# Reading a minibinder's interface with a TIR domain-containing protein

The starting design is a 72-residue minibinder that lays two helices against a TIR domain-containing protein from Pseudomonadota. Every structure and binding outcome here is computed, not measured.

Target: MSEPTRAMIESRTDFQNAVRGAFAEAALVGCREIWLVDDDFADWPLGERAVVDDLTHWASAHRSLNVVARSFDAIARHHARWVNWRRQFSHVVHCRSNSDLEAGQMPTILLVPGLLSVRLHDRVHYRGVATRERADEVQWREEIDAVLQRSEEAFPATSLGL

Starting binder: SERSSRTERALERLLRWFARTYIKQNDDDRDDDDDDREDDDEERRRSRERAMRFFLFFLSSVLERLRRRRSQ

Folding the sequences together gives this model.
């Protein structure tokens, strides 16, 4: 069988494993940008030590981790290890919010340009795909760009309420 | 040798990630419910198959990077 370019997501565990794998691969291979987009990231494995360790190995001054949400409240409540890590890497991590979209309108995407993408088309039943197809990357980058158009800088690293 | 050491540590992390993921999937699929229906058994098999597909999906990137390093 040829090298797989798509792996289907059919459960919450599948999605979480795709995200864990994406961070592990990014740390191994290297990449300039990582984009994370979701309503709240509540079900993402961001607070896991293995994920934060991989992000630490990946991070450098020439790289960016871009996080876009409707609200960062769930990250602050559930992913303390990631929040602490983010404060130490504030020059790498760029957080933005888009409150113009309703919760169901925010896409769920992990995008690493030139490497891979993960997307859910059904957040309730965790249906989606992990893919290396360039056509998928282009399409989902366009979705991210649309979300960014009305987004603002959010979740300041240095103090409450800023 | 520093490149080799970094590559070995990165590969070890990926393999440890897969072991945790695959073992965790197998533990979740462990048959401690003696009276599972055939539909539940089939879902467990599909779940294990998907876990293997994710492993192969990510392993291919590791193998390609190793191949490129040898070509340099």
């Amino acid at each position: 069988m040829s090298e797989p370019t798509r792996a289907m997501i059919e459960s919450r565990t599948d999605f979480q494993n795709a995200v864990r794998g994406a961070f592990a691969e990014a740390a191994l291979v290297g990449c300039r940008e990582i984009w994370l987009v979701d309503d709240d990231f509540a079900d993402w494995p961001l607070g896991e030590r293995a994920v934060v360790d991989d992000l630490t190995h990946w991070a450098s001054a020439h790289r960016s981790l871009n996080v876009v949400a409707r609200s960062f409240d769930a990250i602050a409540r559930h992913h303390a290890r990631w929040v602490n890590w983010r404060r130490q890497f504030s020059h790498v991590v760029h957080c933005r919010s888009n409150s113009d979209l309703e919760a169901g309108q925010m896409p769920t995407i992990l995008l690493v340009p030139g490497l891979l993408s993960v997307r859910l088309h059904d957040r309730v039943h965790y249906r989606g795909v992990a893919t290396r197809e360039r056509a998928d990357e282009v399409q989902w980058r366009e979705e991210i760009d649309a979300v960014l158009q009305r987004s603002e800088e959010a979740f300041p690293a240095t103090s409450l309420g800023l | 040798s520093e490149r080799s050491s970094r590559t070995e540590r990165a590969l070890e992390r990926l393999l440890r990630w897969f072991a945790r993921t695959y073992i965790k999937q197998n533990d979740d699929d462990r048959d401690d419910d003696d009276d599972d229906r055939e539909d539940d058994d089939e879902e467990r098999r599909r779940s294990r198959e998907r876990a293997m597909r994710f492993f192969l999906f990510f392993l291919s990137s590791v193998l390609e990077r190793l191949r490129r390093r040898r070509s340099q």

The binder's first helix meets the target through A10, R13 and W17, and its second through R50, F54, F57, F58, S60, S61, V62 and R65. Each candidate is built from and compared with the template, the best design so far. Substitutions always refer to the binder.

## L56→V + F58→L

Q: L56 grazes target P4, while F58 lies against target A18, G21, A22 and E25. How should this candidate rank against the template?

A: Below it in predicted binding, with no reliable pose. Leucine may cover the small target residues less fully than a flat ring, though either substitution could be responsible.

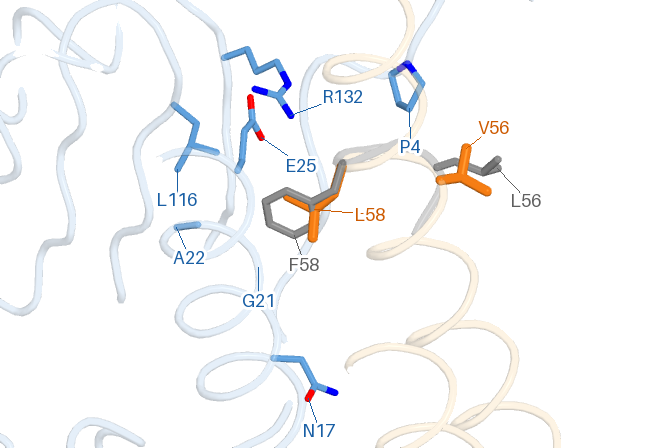
F58→L and L56→V near target P4, G21, A22 and E25, with old side chains gray, new ones orange and target residues blue. In every panel, a dashed line is a polar contact in that particular model; the description keeps to bonds found in a majority of the models.

## A10→P + R13→Q

Q: A10 touches target L28, and R13 forms a salt bridge with target D54 and touches target H57. Would these substitutions mature affinity?

A: No, predicted affinity stays about flat. Neither new residue holds a steady contact, while binder Q25 picks up target T13. The original contacts appear dispensable.

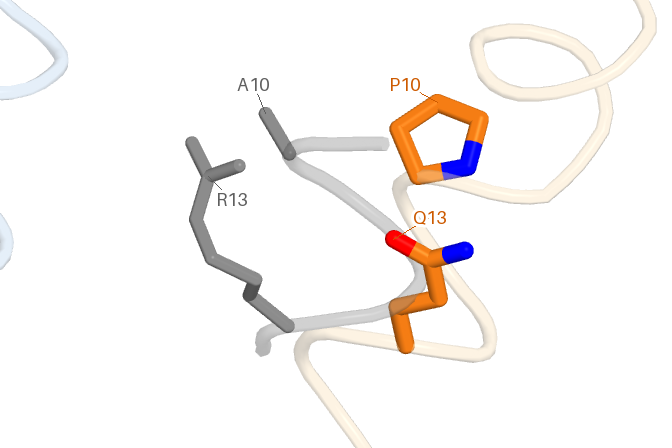
R13→Q and A10→P, with no target residue close enough to draw.

## R13→S

Q: Serine replaces the arginine that reaches target D54 and H57. Is the candidate expected to keep, gain or lose binding?

A: It is expected to keep it, although its pose is uncertain. Serine cannot form the salt bridge, which suggests that arginine's bridge adds little.

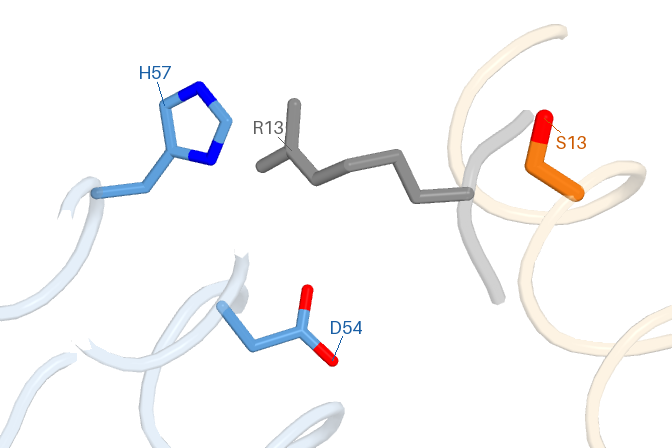
R13→S beside target D54 and H57.

## L14→I + F58→K

Q: L14 brushes target A24, and F58 covers target A18, G21, A22 and E25. Would this candidate bind any differently?

A: Yes, more weakly in the prediction, and without a dependable pose. A charged lysine plausibly suits this largely nonpolar patch poorly, but its effect is not isolated.

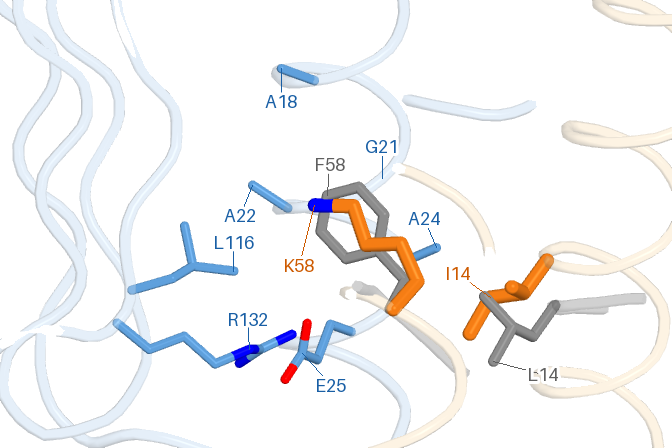
F58→K and L14→I near target A18, G21, A22, A24 and E25.

## L56→I + S60→R

Q: L56 skims target P4, and S60 rests against target E3. Where should this candidate rank?

A: About level with the template in predicted binding. Arginine could pair with the glutamate, but the pose is too uncertain to show it.

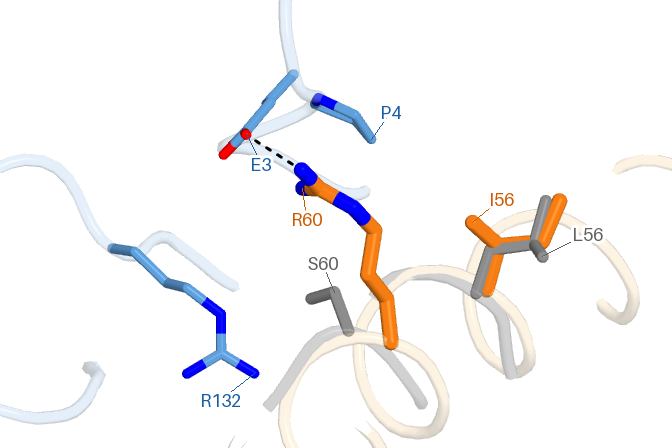
S60→R and L56→I near target E3, P4 and R132.

## R13→E + F54→V

Q: R13 pairs with target D54, while F54 nestles among target A7, M8, I9, D14 and A18. Is this an affinity-maturing change?

A: No, computed affinity hardly moves. Reversing a charge and shrinking a well-surrounded ring might seem costly, and with no trustworthy pose the tolerance goes unexplained.

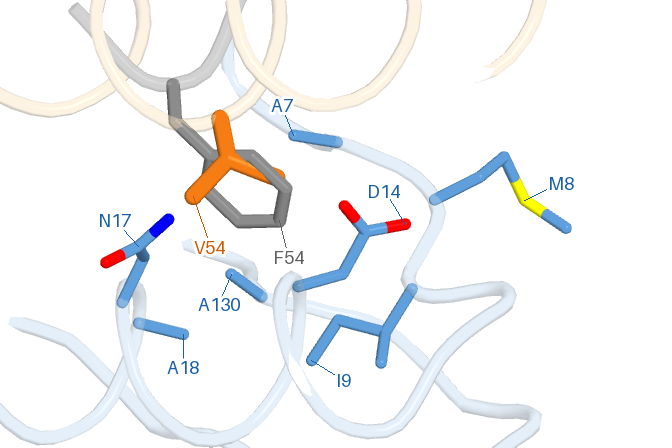
F54→V among target A7, M8, I9, D14 and A18.

## R50→H + F57→I

Q: R50 forms salt bridges with target E10 and D14. F57 lies between target P4–A7 and A130–R132, with a backbone hydrogen bond to target R132. Is binding likely to hold, rise or fall?

A: It is predicted to fall, and no pose is convincing. Histidine is usually uncharged and isoleucine lacks a broad ring, so either could weaken the interface.

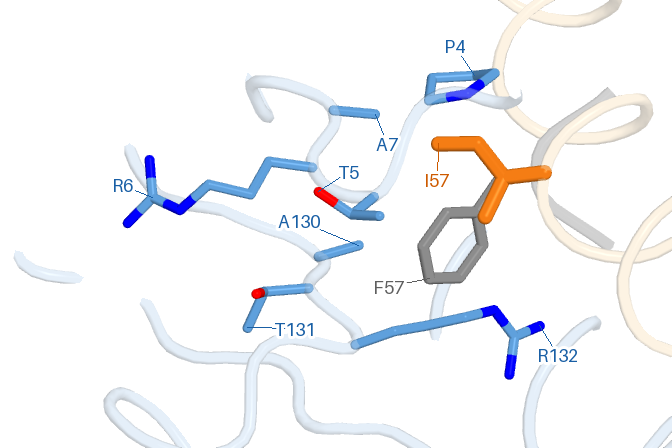
F57→I between target P4–A7 and A130–R132.

## R13→E + V62→W

Q: R13 bridges to target D54, and V62 touches target L28. Would the candidate bind differently from the template?

A: Essentially no differently, by prediction. E13 has no lasting contact, W62 meets target A24, and the pose shifts. Binder L56 settles against target P4, while A10, R50 and F58 lose contact with target L28, D14 and E25, respectively. The binder seems to accommodate the bulk by moving.

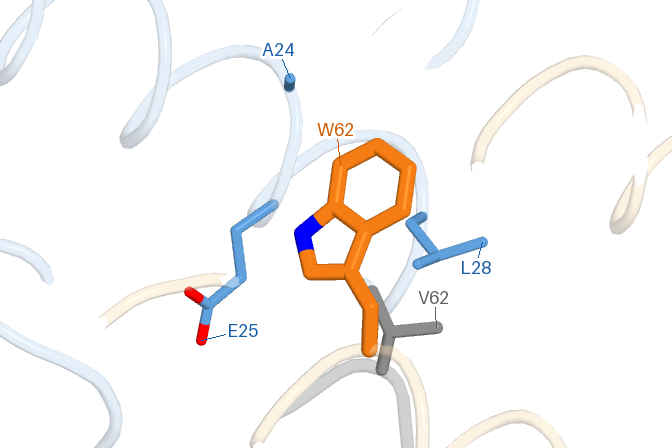
V62→W near target A24, E25 and L28.

## A10→F + L56→F

Q: A10 sits against target L28, and L56 only just reaches target P4. How should this candidate rank?

A: Roughly level in modelled binding. F10 touches target A24 as well as L28, while F56 still only grazes target P4. Extra nonpolar bulk at these edges apparently buys little.

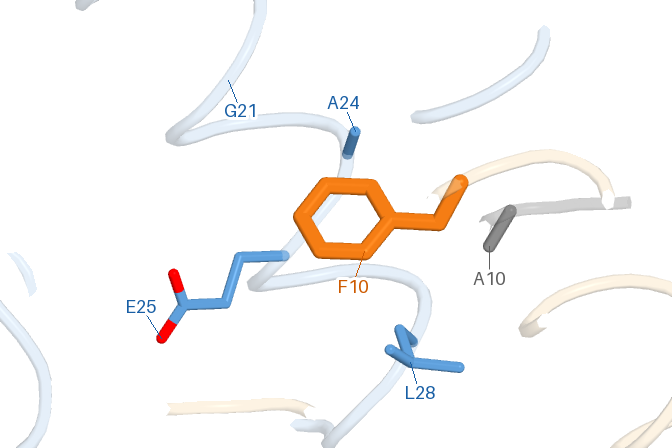
A10→F near target G21, A24, E25 and L28.

## F57→R + F58→W

Q: F57 sits between target P4–A7 and A130–R132, and F58 covers the target helix around G21. Would replacing them this way mature affinity?

A: No, it erodes predicted affinity and leaves the pose in doubt. Arginine might be repelled by target R132, or tryptophan might be too large for the neighbouring patch.

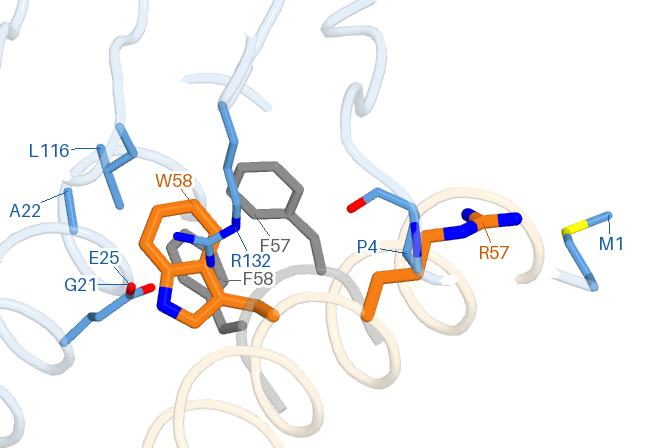
F57→R and F58→W near target P4, G21, A22, L116 and R132.

## S60→P

Q: S60 contacts target E3 from within the second helix. Should proline keep, gain or lose binding?

A: It is expected to keep it, though the pose is unresolved. Proline usually strains a helix, and nothing here explains why it is tolerated.

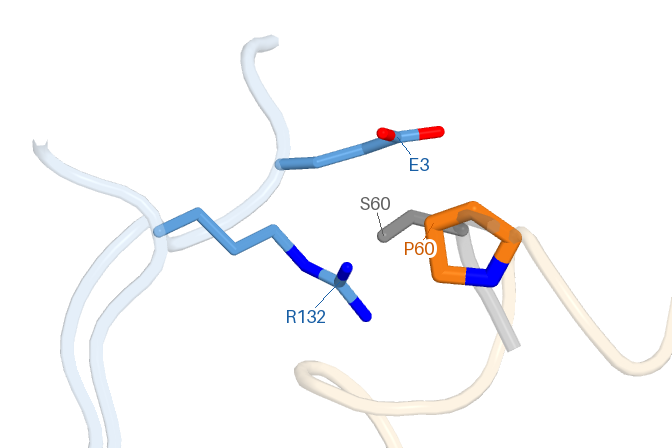
S60→P near target E3 and R132.

## W17→Y + S60→K

Q: W17 leans on target N17 and R20, and S60 on target E3. Would this pair change binding?

A: Yes, predicted binding is stronger, and the candidate becomes the template. Y17 retains target R20, and K60 retains target E3. Binder R53 gains target P4, A7 and a hydrogen bond to the target R6 backbone, while R50 and R65 lose close packing with target D14 and V29, respectively. A smaller ring or a favorable charge may help, but the credit cannot be divided.

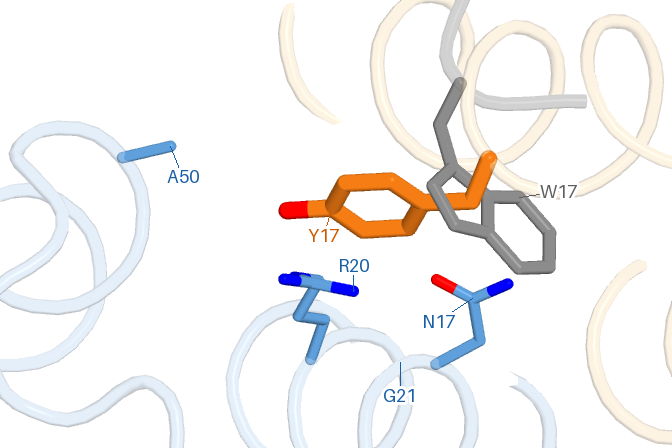
W17→Y near target N17 and R20.

## T21→G + R65→T

Q: T21 brushes target T13 and N17, while R65 touches target L28 and hydrogen-bonds to its backbone. Where should this candidate rank?

A: Above the template in predicted binding, so both substitutions carry forward. Binder G21 has no steady contact, and T65 keeps target L28 without the hydrogen bond. The contacts do not explain the gain.

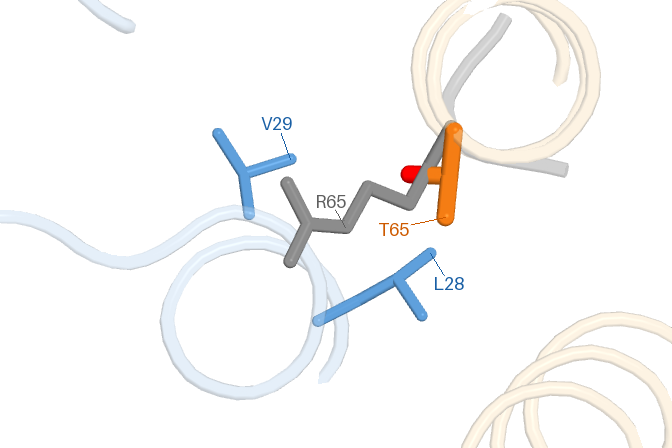
R65→T beside target L28 and V29.

## F58→D + V62→I

Q: F58 covers target A18, G21, A22 and E25, and V62 meets target L28. Would these substitutions count as affinity maturation?

A: No, predicted affinity drops sharply, with no credible pose. Aspartate is the likelier cause, since it removes the ring and brings negative charge toward target E25, although isoleucine is not tested alone.

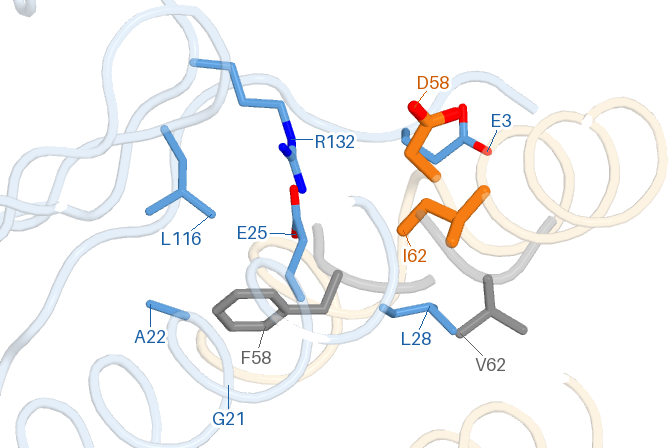
F58→D and V62→I near target G21, A22, E25 and L28.

## Y17→F + V62→A

Q: Y17 touches target N17 and R20, with a backbone hydrogen bond to the former, and V62 contacts target L28. Is binding expected to hold, rise or fall?

A: It is expected to fall steeply. F17 keeps both neighbours but not the hydrogen bond, and A62 scarcely reaches target L28. Binder R53 loses target P4, R6 and A7, while T65 gains target V29. Lost polar contact, thinner nonpolar contact or both may be responsible.

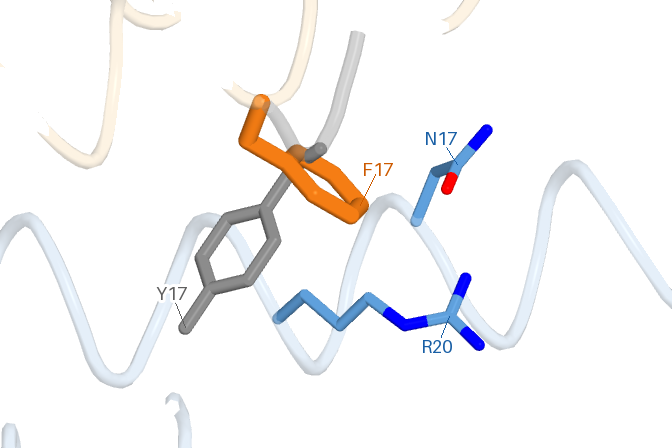
Y17→F beside target N17 and R20.

## R13→K

Q: R13 forms a salt bridge with target D54. Would lysine make the binder bind any differently?

A: Yes, more strongly in the prediction, and this becomes the template. K13 keeps the bridge, binder A10 regains target L28, and binder K60 comes near the like-charged target R132. Since removing arginine's charge cost little earlier, the gain may reflect lysine's fit more than charge alone.

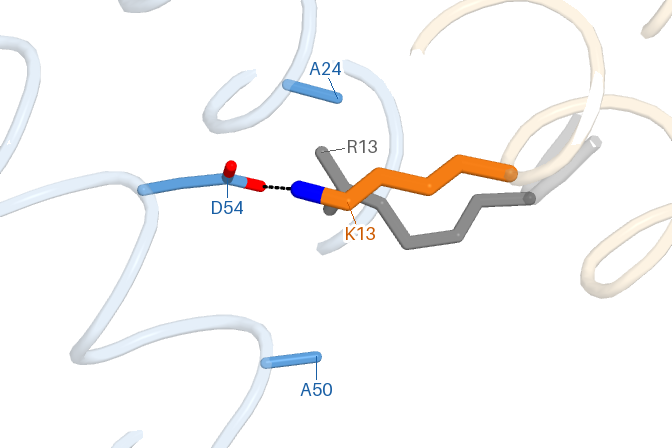
R13→K near target A50 and D54.

## T7→I + R70→L

Q: T7 grazes target L28, and R70 has no consistent target contact. How should this candidate rank?

A: Above the template in computed binding, so both are kept. I7 still only grazes target L28, and L70 makes no steady contact. Both residues favor helices reasonably well, but the contacts offer no explanation.

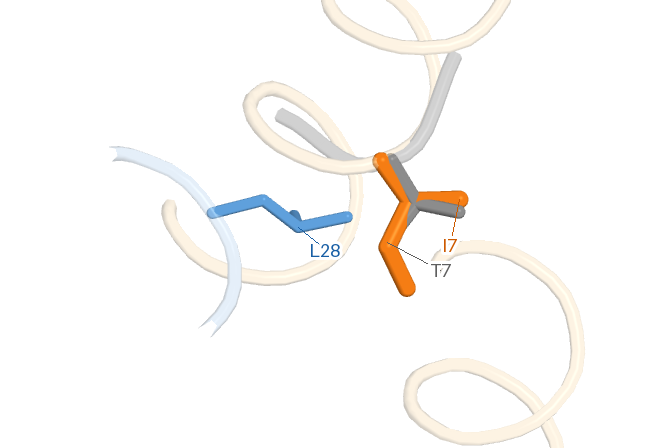
T7→I beside target L28.

## F57→W + E64→K

Q: F57 touches target P4–A7, L116 and A130–R132, while E64 has no stable partner. Would this pair mature affinity?

A: No, predicted affinity stays about flat, and the template stands. W57 keeps most contacts and hydrogen-bonds to the target T5 backbone, while K64 remains unpartnered. Binder K13, F54 and F58 gain target A50, A130 and E25, respectively, but R53 loses target P4, R6 and A7. Gains and losses may cancel.

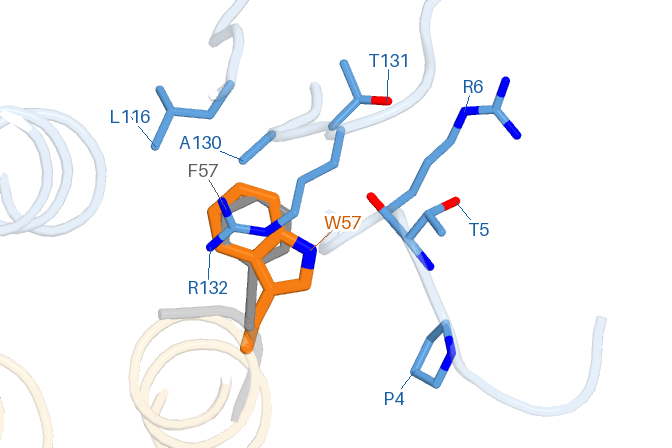
F57→W near target P4, T5, L116 and A130–R132.

## The best design

The best design carries T7→I + R13→K + W17→Y + T21→G + S60→K + R65→T + R70→L. Its predicted binding is far better than the start's, and its interface is modelled with confidence.

Final binder: SERSSRIERALEKLLRYFARGYIKQNDDDRDDDDDDREDDDEERRRSRERAMRFFLFFLKSVLETLRRRLSQ

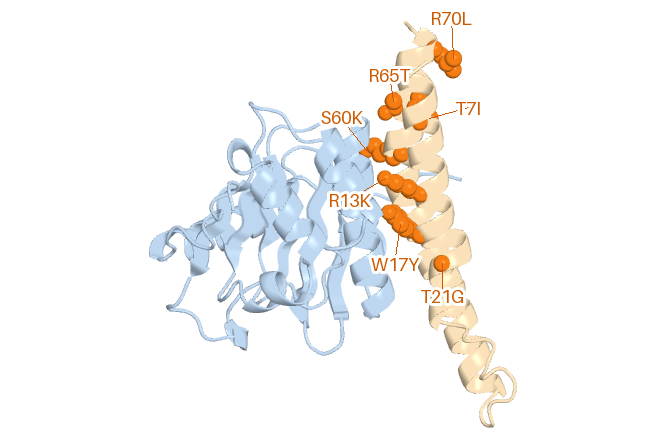
The final complex, with the target pale blue, the binder pale orange and side chains that differ from the start as orange spheres.

## What this target wants

The predictions favor two neighbouring aromatics on the binder's second helix. Position 58 suits phenylalanine, lying over target A18, G21, A22 and L116. Position 57 takes phenylalanine or tryptophan, between target P4–A7 and A130–R132. F54 also makes broad contact, although a candidate with valine there holds level.

Around this core, the favored design has K13 paired with target D54, Y17 against target N17 and R20, and R50 bridging target E10 and D14. Binder R53 and S61 hydrogen-bond to the target R6 backbone and target E25, respectively, and K60 meets target E3. Binder A10, V62 and T65 gather around target L28, where extra bulk brings no predicted gain.

The predictions argue against replacing F58, especially with an acid, against nonaromatic residues at 57, and against combining Y17→F with V62→A. Each warning comes from paired substitutions, so the blame on any single residue remains an inference.